# An antibody Fv against a Nocardia helix-turn-helix domain-containing protein

Target sequence: MVTQEEFDRQFGEPAAALRQRIEYQRMELAYTFGKSVRAARESRGWSVPGLARRARVSRAEIAAIEAGRSLPAAVTERVAATVGVRAPGVLGDSP

Starting Fv, numbered sequentially along each chain: VH: QVQLQESGPGLVKPSETLSLTCTVSGGSINSFSDRFTWIRQSPGKGLEWIGHINLLGITSYNPSLKSRLTISIDTSKTQFSLKLSSVTAADTAIYYCVRVNIFSPDDIWGQGTMVTVSS VL: DIQMTQSPSSLSASVGDRVTITCQASQDVQYMLNWYQQKPGKAPKLLIYDTNKLHTGVPSRFSGSGSGTDFTFTISSLQPEDIATYFCQHNFLFRAAFGGGTKVEIK

Modelled complex:
């Protein structure tokens, strides 16, 4: 699980303002996605291994997603489609 | 025990700028996951989210207010502020400042301050 | 932007009744839907976050369900102290919006 302490550590160091803004948004999207995946999996009554099998990803990848970690688009898109939620890239799209 | 307190004029003339400050006391404001938020409530529109700012200065605004709205933060004074330009009677409301956190459901609300827009 | 449509706008019920309030989002907010209680003269108080999770100290007669665009808030057995206005609120991603509120009264 991404914690508040880890999140705060990421942004406590000097960085270019634009890079900080992009990274902040990316981390927030990953956290939101992880919460949605866990909620959707639990509402279906699926275990972590059960979701991993259905999405054809590893159990470690499911655990990482549900903890709010960023993973490659191919992994997150498969998981999103399997549980019926929107992937992080789709969540953050704007015109 | 963190506390939030709104301050500013309770009466603002039409076409002028509404300006409010929220002072944060009784704890640290050192989390980048905090969203320092303004919310208002009027008899006609109920509760309306205005926008928020974090310690990095990243803002998000209600699109209906965005063209008139500035939220800013001064971490050295433990304060954040709201400016809403070109006000009309529709901006009459109780204004709340709120600390919202991404990871915790423990919102902290100020007591609210009434702002009336009138001649 | 995402609008929240809450119904009913008001209701009256007897002590012990089951009360149900609904909220519909104009776009998919997934599970990012909260419920607040507001008593006269006071700031809103969070009751339920992330669709169905009770905030600390909230009685178990309060519950929430739903996902995506359709959400339900339930008081299983209405008590006199539950007289208040209830609001749904999405906090999906970088923005938030409130429903119009439901005023709950005792008959």

All structures and outcomes here are computed predictions, and none comes from an assay.

## Round 1: L:Y31R

The L:Y31R substitution sharply reduces predicted affinity for the target. (H: and L: mark the binder's heavy and light chains; unprefixed residues are the target's.) The tyrosine, in CDR-L1, lies against S36, A39 and A40, small helix residues that offer a ring a shallow resting place. Arginine yields no reliable bound structure, perhaps because a flexible, charged side chain suits that surface poorly.

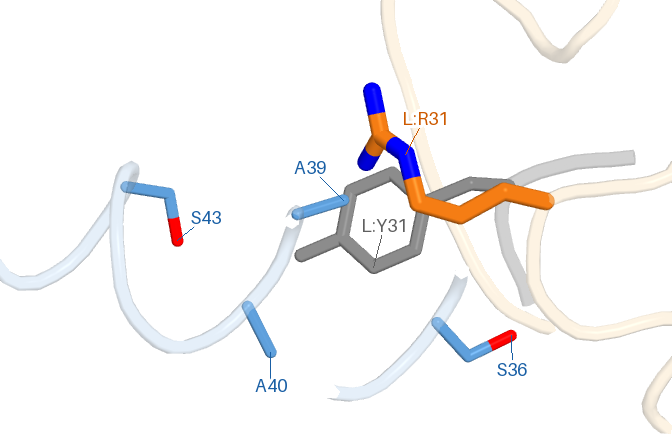
L:Y31R beside target S36, A39, A40 and S43, with the old side chain gray, the new one orange and the target's residues blue. The close-ups each come from a single predicted structure, whose polar contacts are dashed; the text follows the consensus of the predictions, so the two can differ.

## Round 2: L:N52H

When you put L:N52H into the binder, predicted affinity rises. The CDR-L2 asparagine has no consistent partner, whereas histidine leans on A39 and hydrogen bonds to E42. A ring that is also a hydrogen-bond donor plausibly suits this pairing of methyl group and carboxylate. Elsewhere, H:R35 engages Y24 and H:F32 reaches F7, while L:F94 leaves Q25 and L29. The substitution is carried forward.

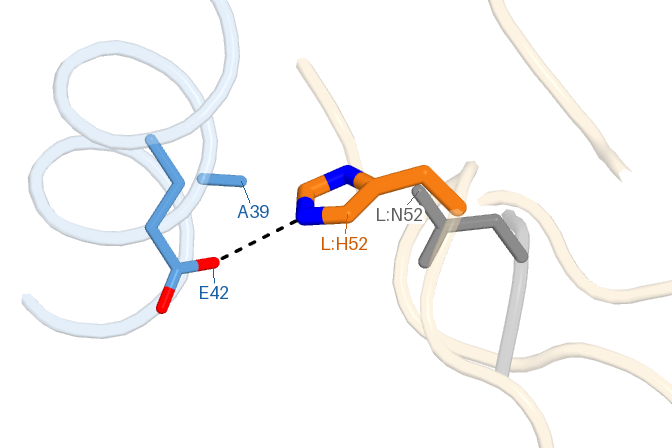
L:N52H with target A39 and E42.

## Round 3: H:R35Y/L:Y31G

Next to the best design so far, H:R35Y/L:Y31G is predicted to bind far worse. In CDR-H1, tyrosine still touches Y24 but trades the arginine's salt bridge with E28 for a hydrogen bond. Glycine gives up the whole L:Y31 patch, which now includes V85, and L:H52 loses A39 and E42. Either substitution could be costly, and neither is kept.

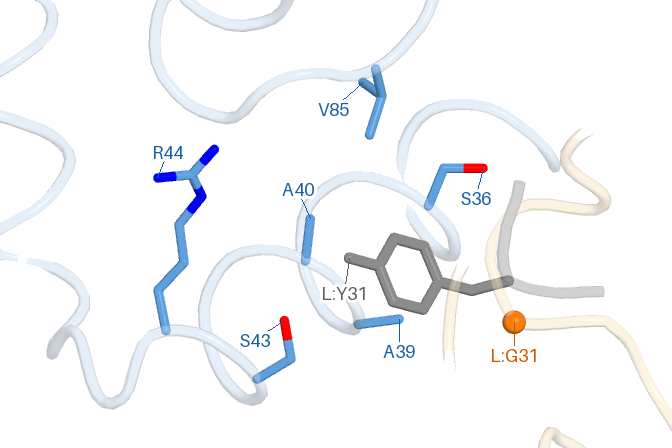
The L:Y31G site with target S36, A39, A40, S43, R44 and V85.

## Round 4: L:Y31E

The L:Y31E variant shows greatly reduced binding in the prediction, and no dependable complex emerges. Since arginine also fares badly, the sign of the charge seems not to be the issue. More likely, A39, A40 and V85 favor a broad, uncharged partner.

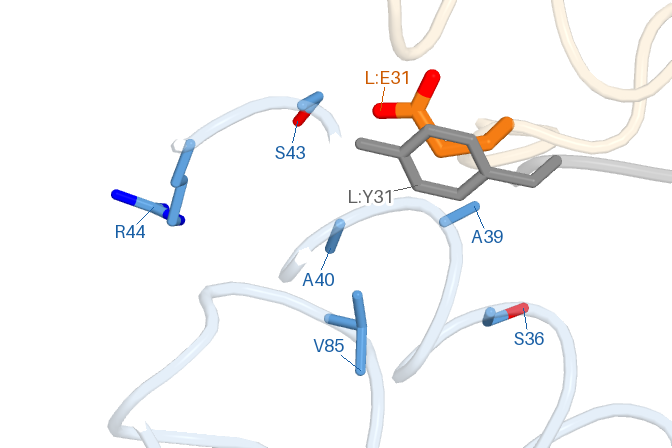
L:Y31E near target S36, A39, A40, S43, R44 and V85.

## Round 5: H:I102L/L:Y31F

The expected consequence of H:I102L/L:Y31F is much weaker binding. In CDR-H3, leucine stays against the target's Y31 and adds E28, but lacks the isoleucine's backbone hydrogen bond to Y31. Phenylalanine keeps A39 and A40 while exchanging S36 and V85 for S43, and the L:H52 bond to E42 disappears. Both changes are chemically conservative, and we cannot tell whether the altered branching or the missing hydroxyl matters more.

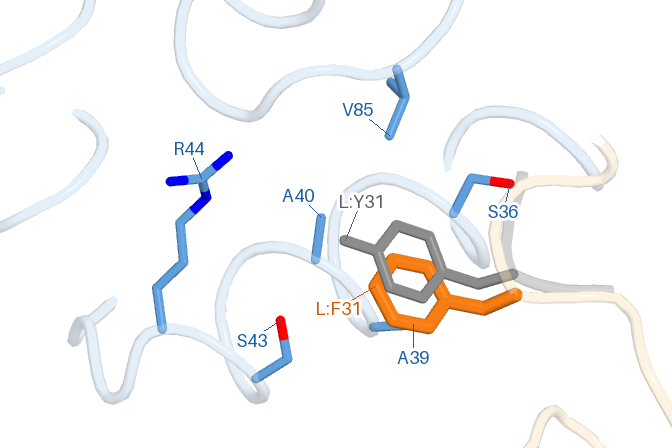
The L:Y31F site with target S36, A39, A40, S43, R44 and V85.

## Round 6: H:F32Y/L:D50I

In the H:F32Y/L:D50I variant, modelled recognition of the target is far poorer than in the best design so far. The CDR-H1 ring keeps F11 and its backbone hydrogen bond to D8, leaves F7, and adds G12 and a backbone bond to Y24. In CDR-L2, isoleucine touches K35 and A39 but cannot reproduce the aspartate's salt bridge with K35. H:R35 also loses Y24. The missing charge is a reasonable suspect, though this pair cannot establish that.

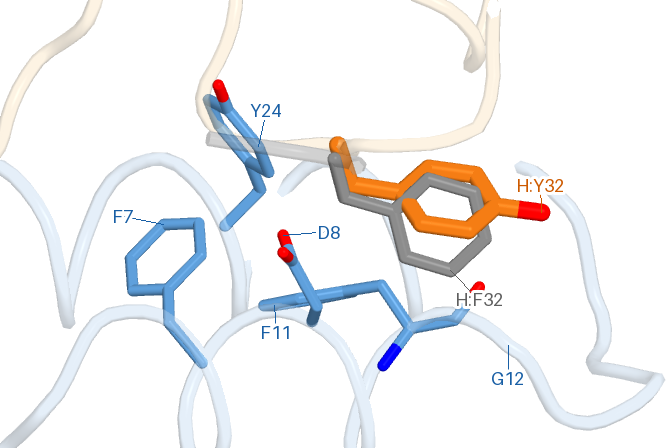
The H:F32Y site with target F7, D8, F11, G12 and Y24.

## Round 7: L:D50G

The L:D50G substitution greatly reduces predicted affinity. Here the aspartate is removed on its own: the K35 salt bridge goes, and glycine only grazes A39. H:R35 again loses Y24, and a new backbone hydrogen bond from H:I102 to K35 evidently does not compensate. The acid appears valuable beside this basic part of the helix.

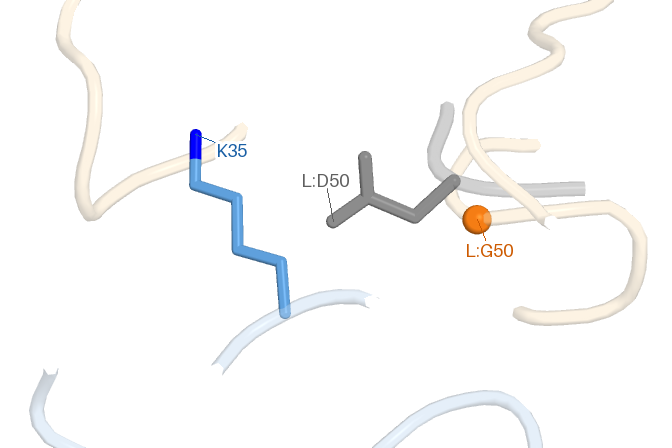
L:D50G with target K35.

## Round 8: L:D50S

With L:D50S in the binder, predicted affinity falls, though less steeply than with glycine. Serine likewise just brushes A39 and offers K35 no countercharge. H:R35 keeps Y24 this time, which may contribute to the milder loss. A small polar group seems an inadequate stand-in for the carboxylate.

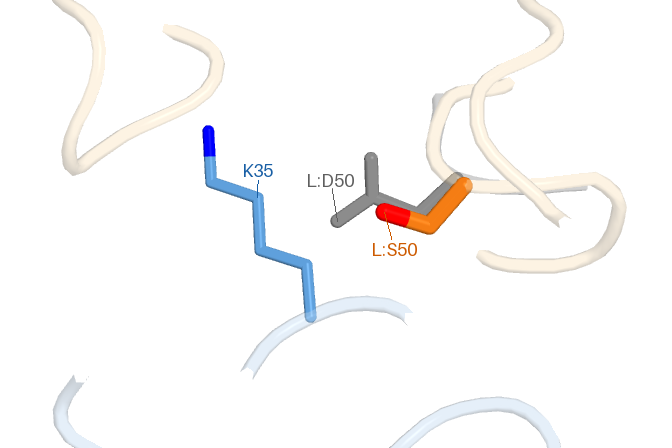
L:D50S with target K35.

## Round 9: L:M32L

Compared with the best design so far, L:M32L is predicted to bind better. The CDR-L1 methionine touches T32, K35 and S36, and leucine retains only T32 and K35, so the contacts alone do not explain the gain. A less flexible hydrophobe may settle more cheaply against the threonine methyl and the lysine's aliphatic stem. The leucine joins L:H52 in the design.

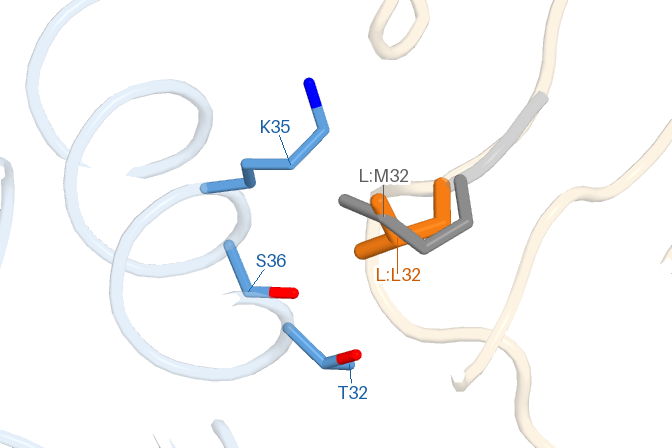
L:M32L with target T32, K35 and S36.

## Round 10: L:L93H

The L:L93H variant shows reduced binding in the model. The CDR-L3 leucine rests against L29 and T32, while histidine keeps L29, loses T32 and reaches L91. Its neighbor L:F94 gains Q25 and L29 but leaves the target's Y31. This largely nonpolar spot probably suits an aliphatic side chain better than a polar ring.

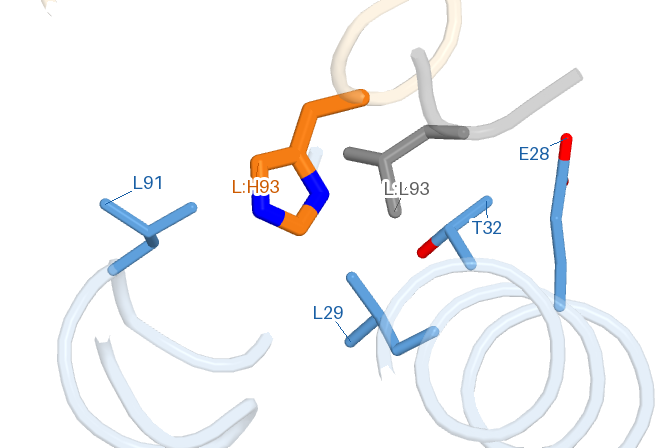
L:L93H with target E28, L29, T32 and L91.

## Round 11: L:Y31K

The computed consequence of L:Y31K is greatly weakened binding. Lysine does dock, lying along A39 and A40 and hydrogen bonding to S43, but it lets go of S36 and V85. H:R35 loses Y24 and L:L93 loses L29 as well. A thin chain with a polar tip apparently cannot replace the coverage of the tyrosine ring.

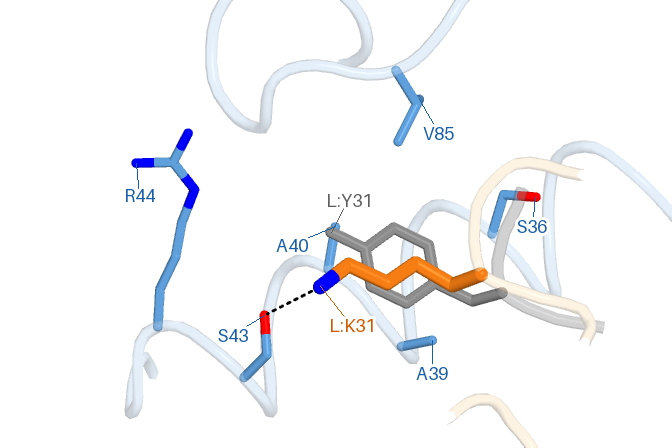
L:Y31K with target S36, A39, A40, S43, R44 and V85.

## Round 12: H:S33N/H:F103A

In the H:S33N/H:F103A variant, predicted recognition improves over the best design so far. The CDR-H1 serine has no regular contact, and asparagine only skims M27 and Y31. In CDR-H3, alanine still touches the target's Y31, as phenylalanine did.

Around them, H:F32 and H:I102 gain M27, and H:H52 hydrogen bonds to Y24 while H:R35 stops doing so. L:D50 loses its salt bridge with K35, so that particular pairing is dispensable here. Removing bulk may let the heavy chain settle differently, but the credit cannot be divided between the substitutions. Both are carried forward.

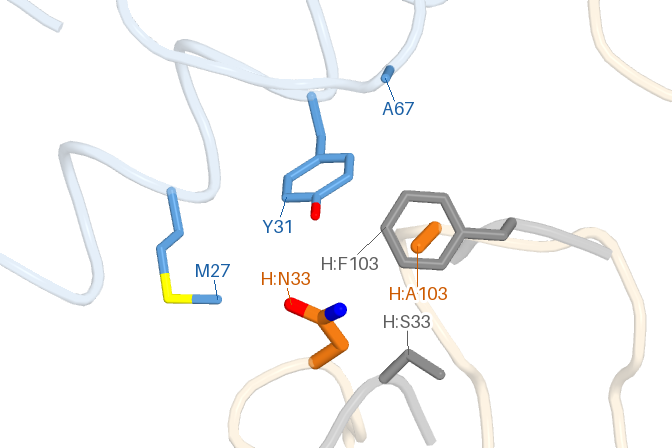
H:F103A and H:S33N with target M27, Y31 and A67.

## Round 13: L:F92I

The L:F92I substitution lowers predicted affinity. In CDR-L3, phenylalanine lies against T32, whereas isoleucine touches P95 at the target's C-terminus instead. The L:D50 bridge to K35 returns, but H:L56 loses Q20 and H:I102 loses its backbone bond to K35. As with L:L93H, giving up T32 accompanies a decline, suggesting that hydrophobic cover there is useful.

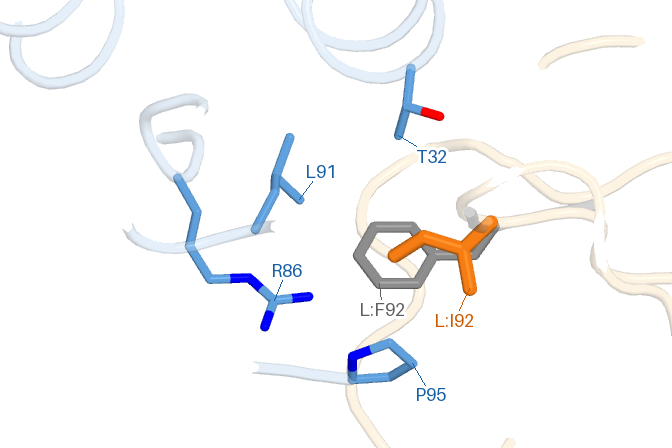
L:F92I with target T32, R86, L91 and P95.

## Round 14: H:A103M/L:Y31I

When H:A103M/L:Y31I goes into the binder, predicted affinity drops steeply. Methionine keeps the target's Y31 and extends to A67, while isoleucine holds S36 and A39 but misses A40 and V85. H:R35 also loses its salt bridge with E28, and H:I58 leaves R21. The smaller footprint at L:31 fits the earlier losses there, but renewed bulk at H:103 could contribute too.

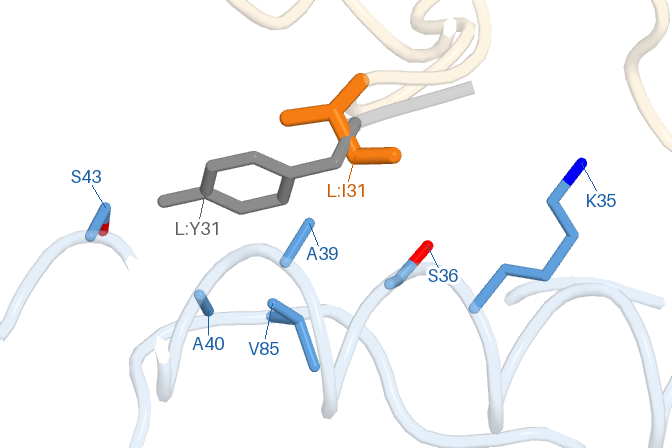
The L:Y31I site with target K35, S36, A39, A40, S43 and V85.

## Round 15: H:N54K

Next to the best design so far, H:N54K is predicted to bind about equally well. The CDR-H2 asparagine has only a glancing contact with Y24, whereas lysine lies against that ring and forms a salt bridge with E28. Meanwhile H:H52 loses its hydrogen bond to Y24, and L:L93 leaves E28. Gains and losses may cancel, and H:R35 already supplies E28 with a countercharge. The asparagine stays.

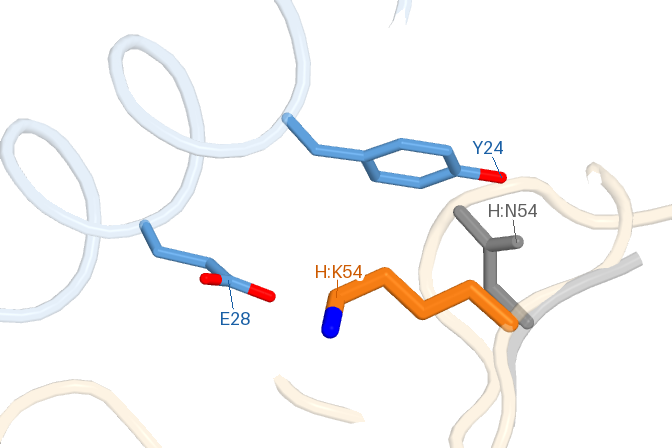
H:N54K with target Y24 and E28, the old binder laid onto the new pose.

## Round 16: H:F32G/L:Y31E

The H:F32G/L:Y31E variant shows much reduced binding in the prediction, with no trustworthy docked arrangement. It removes both the ring that contacts M27 and the one spanning S36, A39, A40 and V85. L:Y31E alone was already very damaging in an earlier design, so we learn little about H:F32.

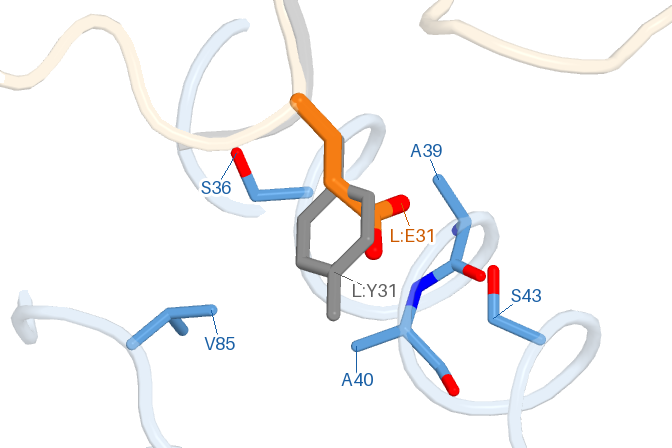
L:Y31E with target S36, A39, A40, S43 and V85, the variant laid onto the earlier design's pose.

## Round 17: L:Y31D

The predicted consequence of L:Y31D is severely weakened binding. As with glutamate, the complex cannot be modelled with confidence. Aspartate is presumably too short to span the tyrosine's patch, and too costly to desolvate against alanine and valine.

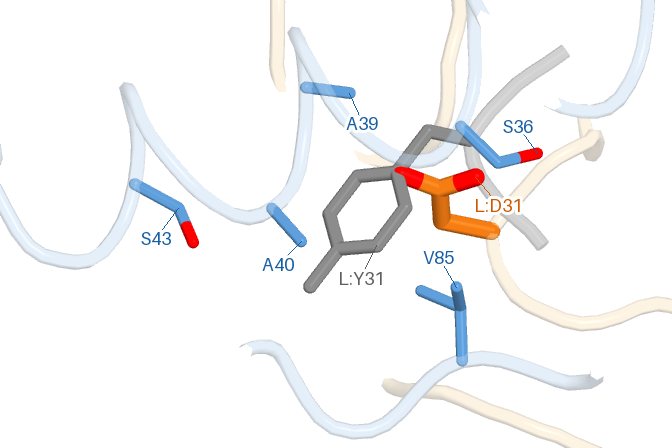
L:Y31D near target S36, A39, A40, S43 and V85.

## Round 18: L:Q30H

In the L:Q30H variant, predicted recognition is far poorer than in the best design so far. The CDR-L1 glutamine hydrogen bonds to S36 and the backbone of R86. Histidine preserves those bonds, engages R86 further and touches V85 and L91, which locally looks richer. However, L:Y31 loses S36, H:A103 loses the target's Y31, and H:I102 loses its backbone bond to K35. The rigid ring may displace its neighbors, although the contacts do not fully account for so large a drop.

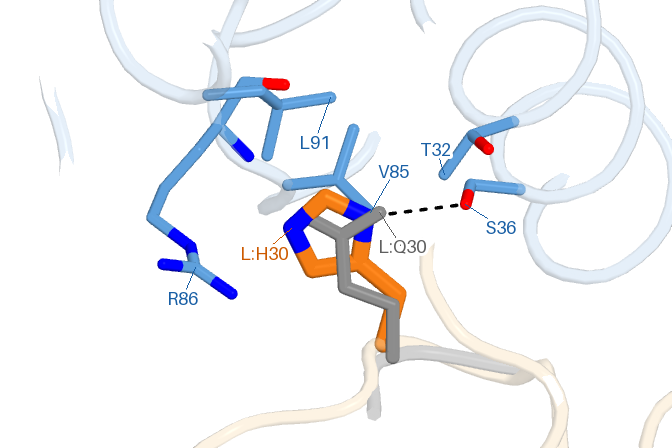
L:Q30H with target T32, S36, V85, R86 and L91.

## The best design

The overall best comes from round 12 and carries H:S33N/H:F103A/L:M32L/L:N52H. Its interface is modelled with confidence, and it is predicted to bind far better than the starting Fv.

Final sequences: VH: QVQLQESGPGLVKPSETLSLTCTVSGGSINSFNDRFTWIRQSPGKGLEWIGHINLLGITSYNPSLKSRLTISIDTSKTQFSLKLSSVTAADTAIYYCVRVNIASPDDIWGQGTMVTVSS VL: DIQMTQSPSSLSASVGDRVTITCQASQDVQYLLNWYQQKPGKAPKLLIYDTHKLHTGVPSRFSGSGSGTDFTFTISSLQPEDIATYFCQHNFLFRAAFGGGTKVEIK

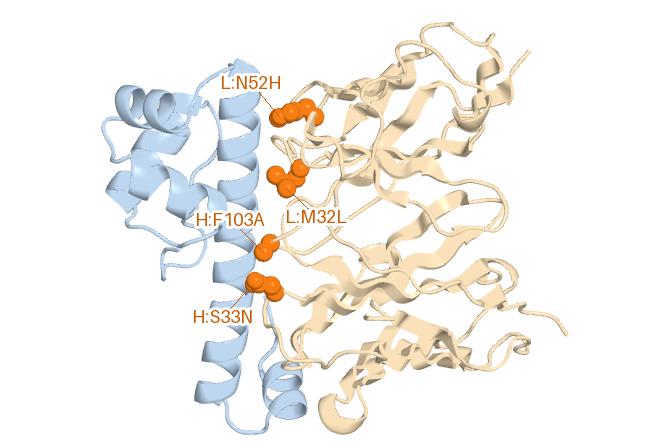
The final complex, with the target pale blue, the binder pale orange and the side chains that differ from the start as orange spheres.

## What this target wants from a binder

The predictions favor a binder that follows the helical surface from Q20 to E42 and also reaches the loop at V85 and R86. The clearest preference is for tyrosine at L:31, over S36, A39, A40 and V85. Charged replacements are heavily penalized on their own, while glycine, isoleucine and phenylalanine appear only in pairs that also fare badly. Beside it, glutamine at L:30 is preferred to histidine for bonding to S36 and R86.

Around T32, the models favor hydrophobic side chains: leucine at L:32 and L:93, and phenylalanine at L:92. Further along, they favor an acid at L:50, which in the best design touches K35 and pairs with R38, and histidine at L:52 for A39 and E42.

On the heavy chain, H:R35 pairs with E28, H:L56 and H:I58 meet the stretch from Q20 to Y24, and H:F32 and H:I102 cover M27, though none of these is tested alone. Alanine at H:103 together with asparagine at H:33 is favored near the target's Y31.

The things to avoid are charge at L:31, loss of the L:50 acid and loss of nonpolar cover on T32. Extra contacts are no guarantee either: H:K54 and L:H30 both add them, other contacts slip, and predicted binding does not improve.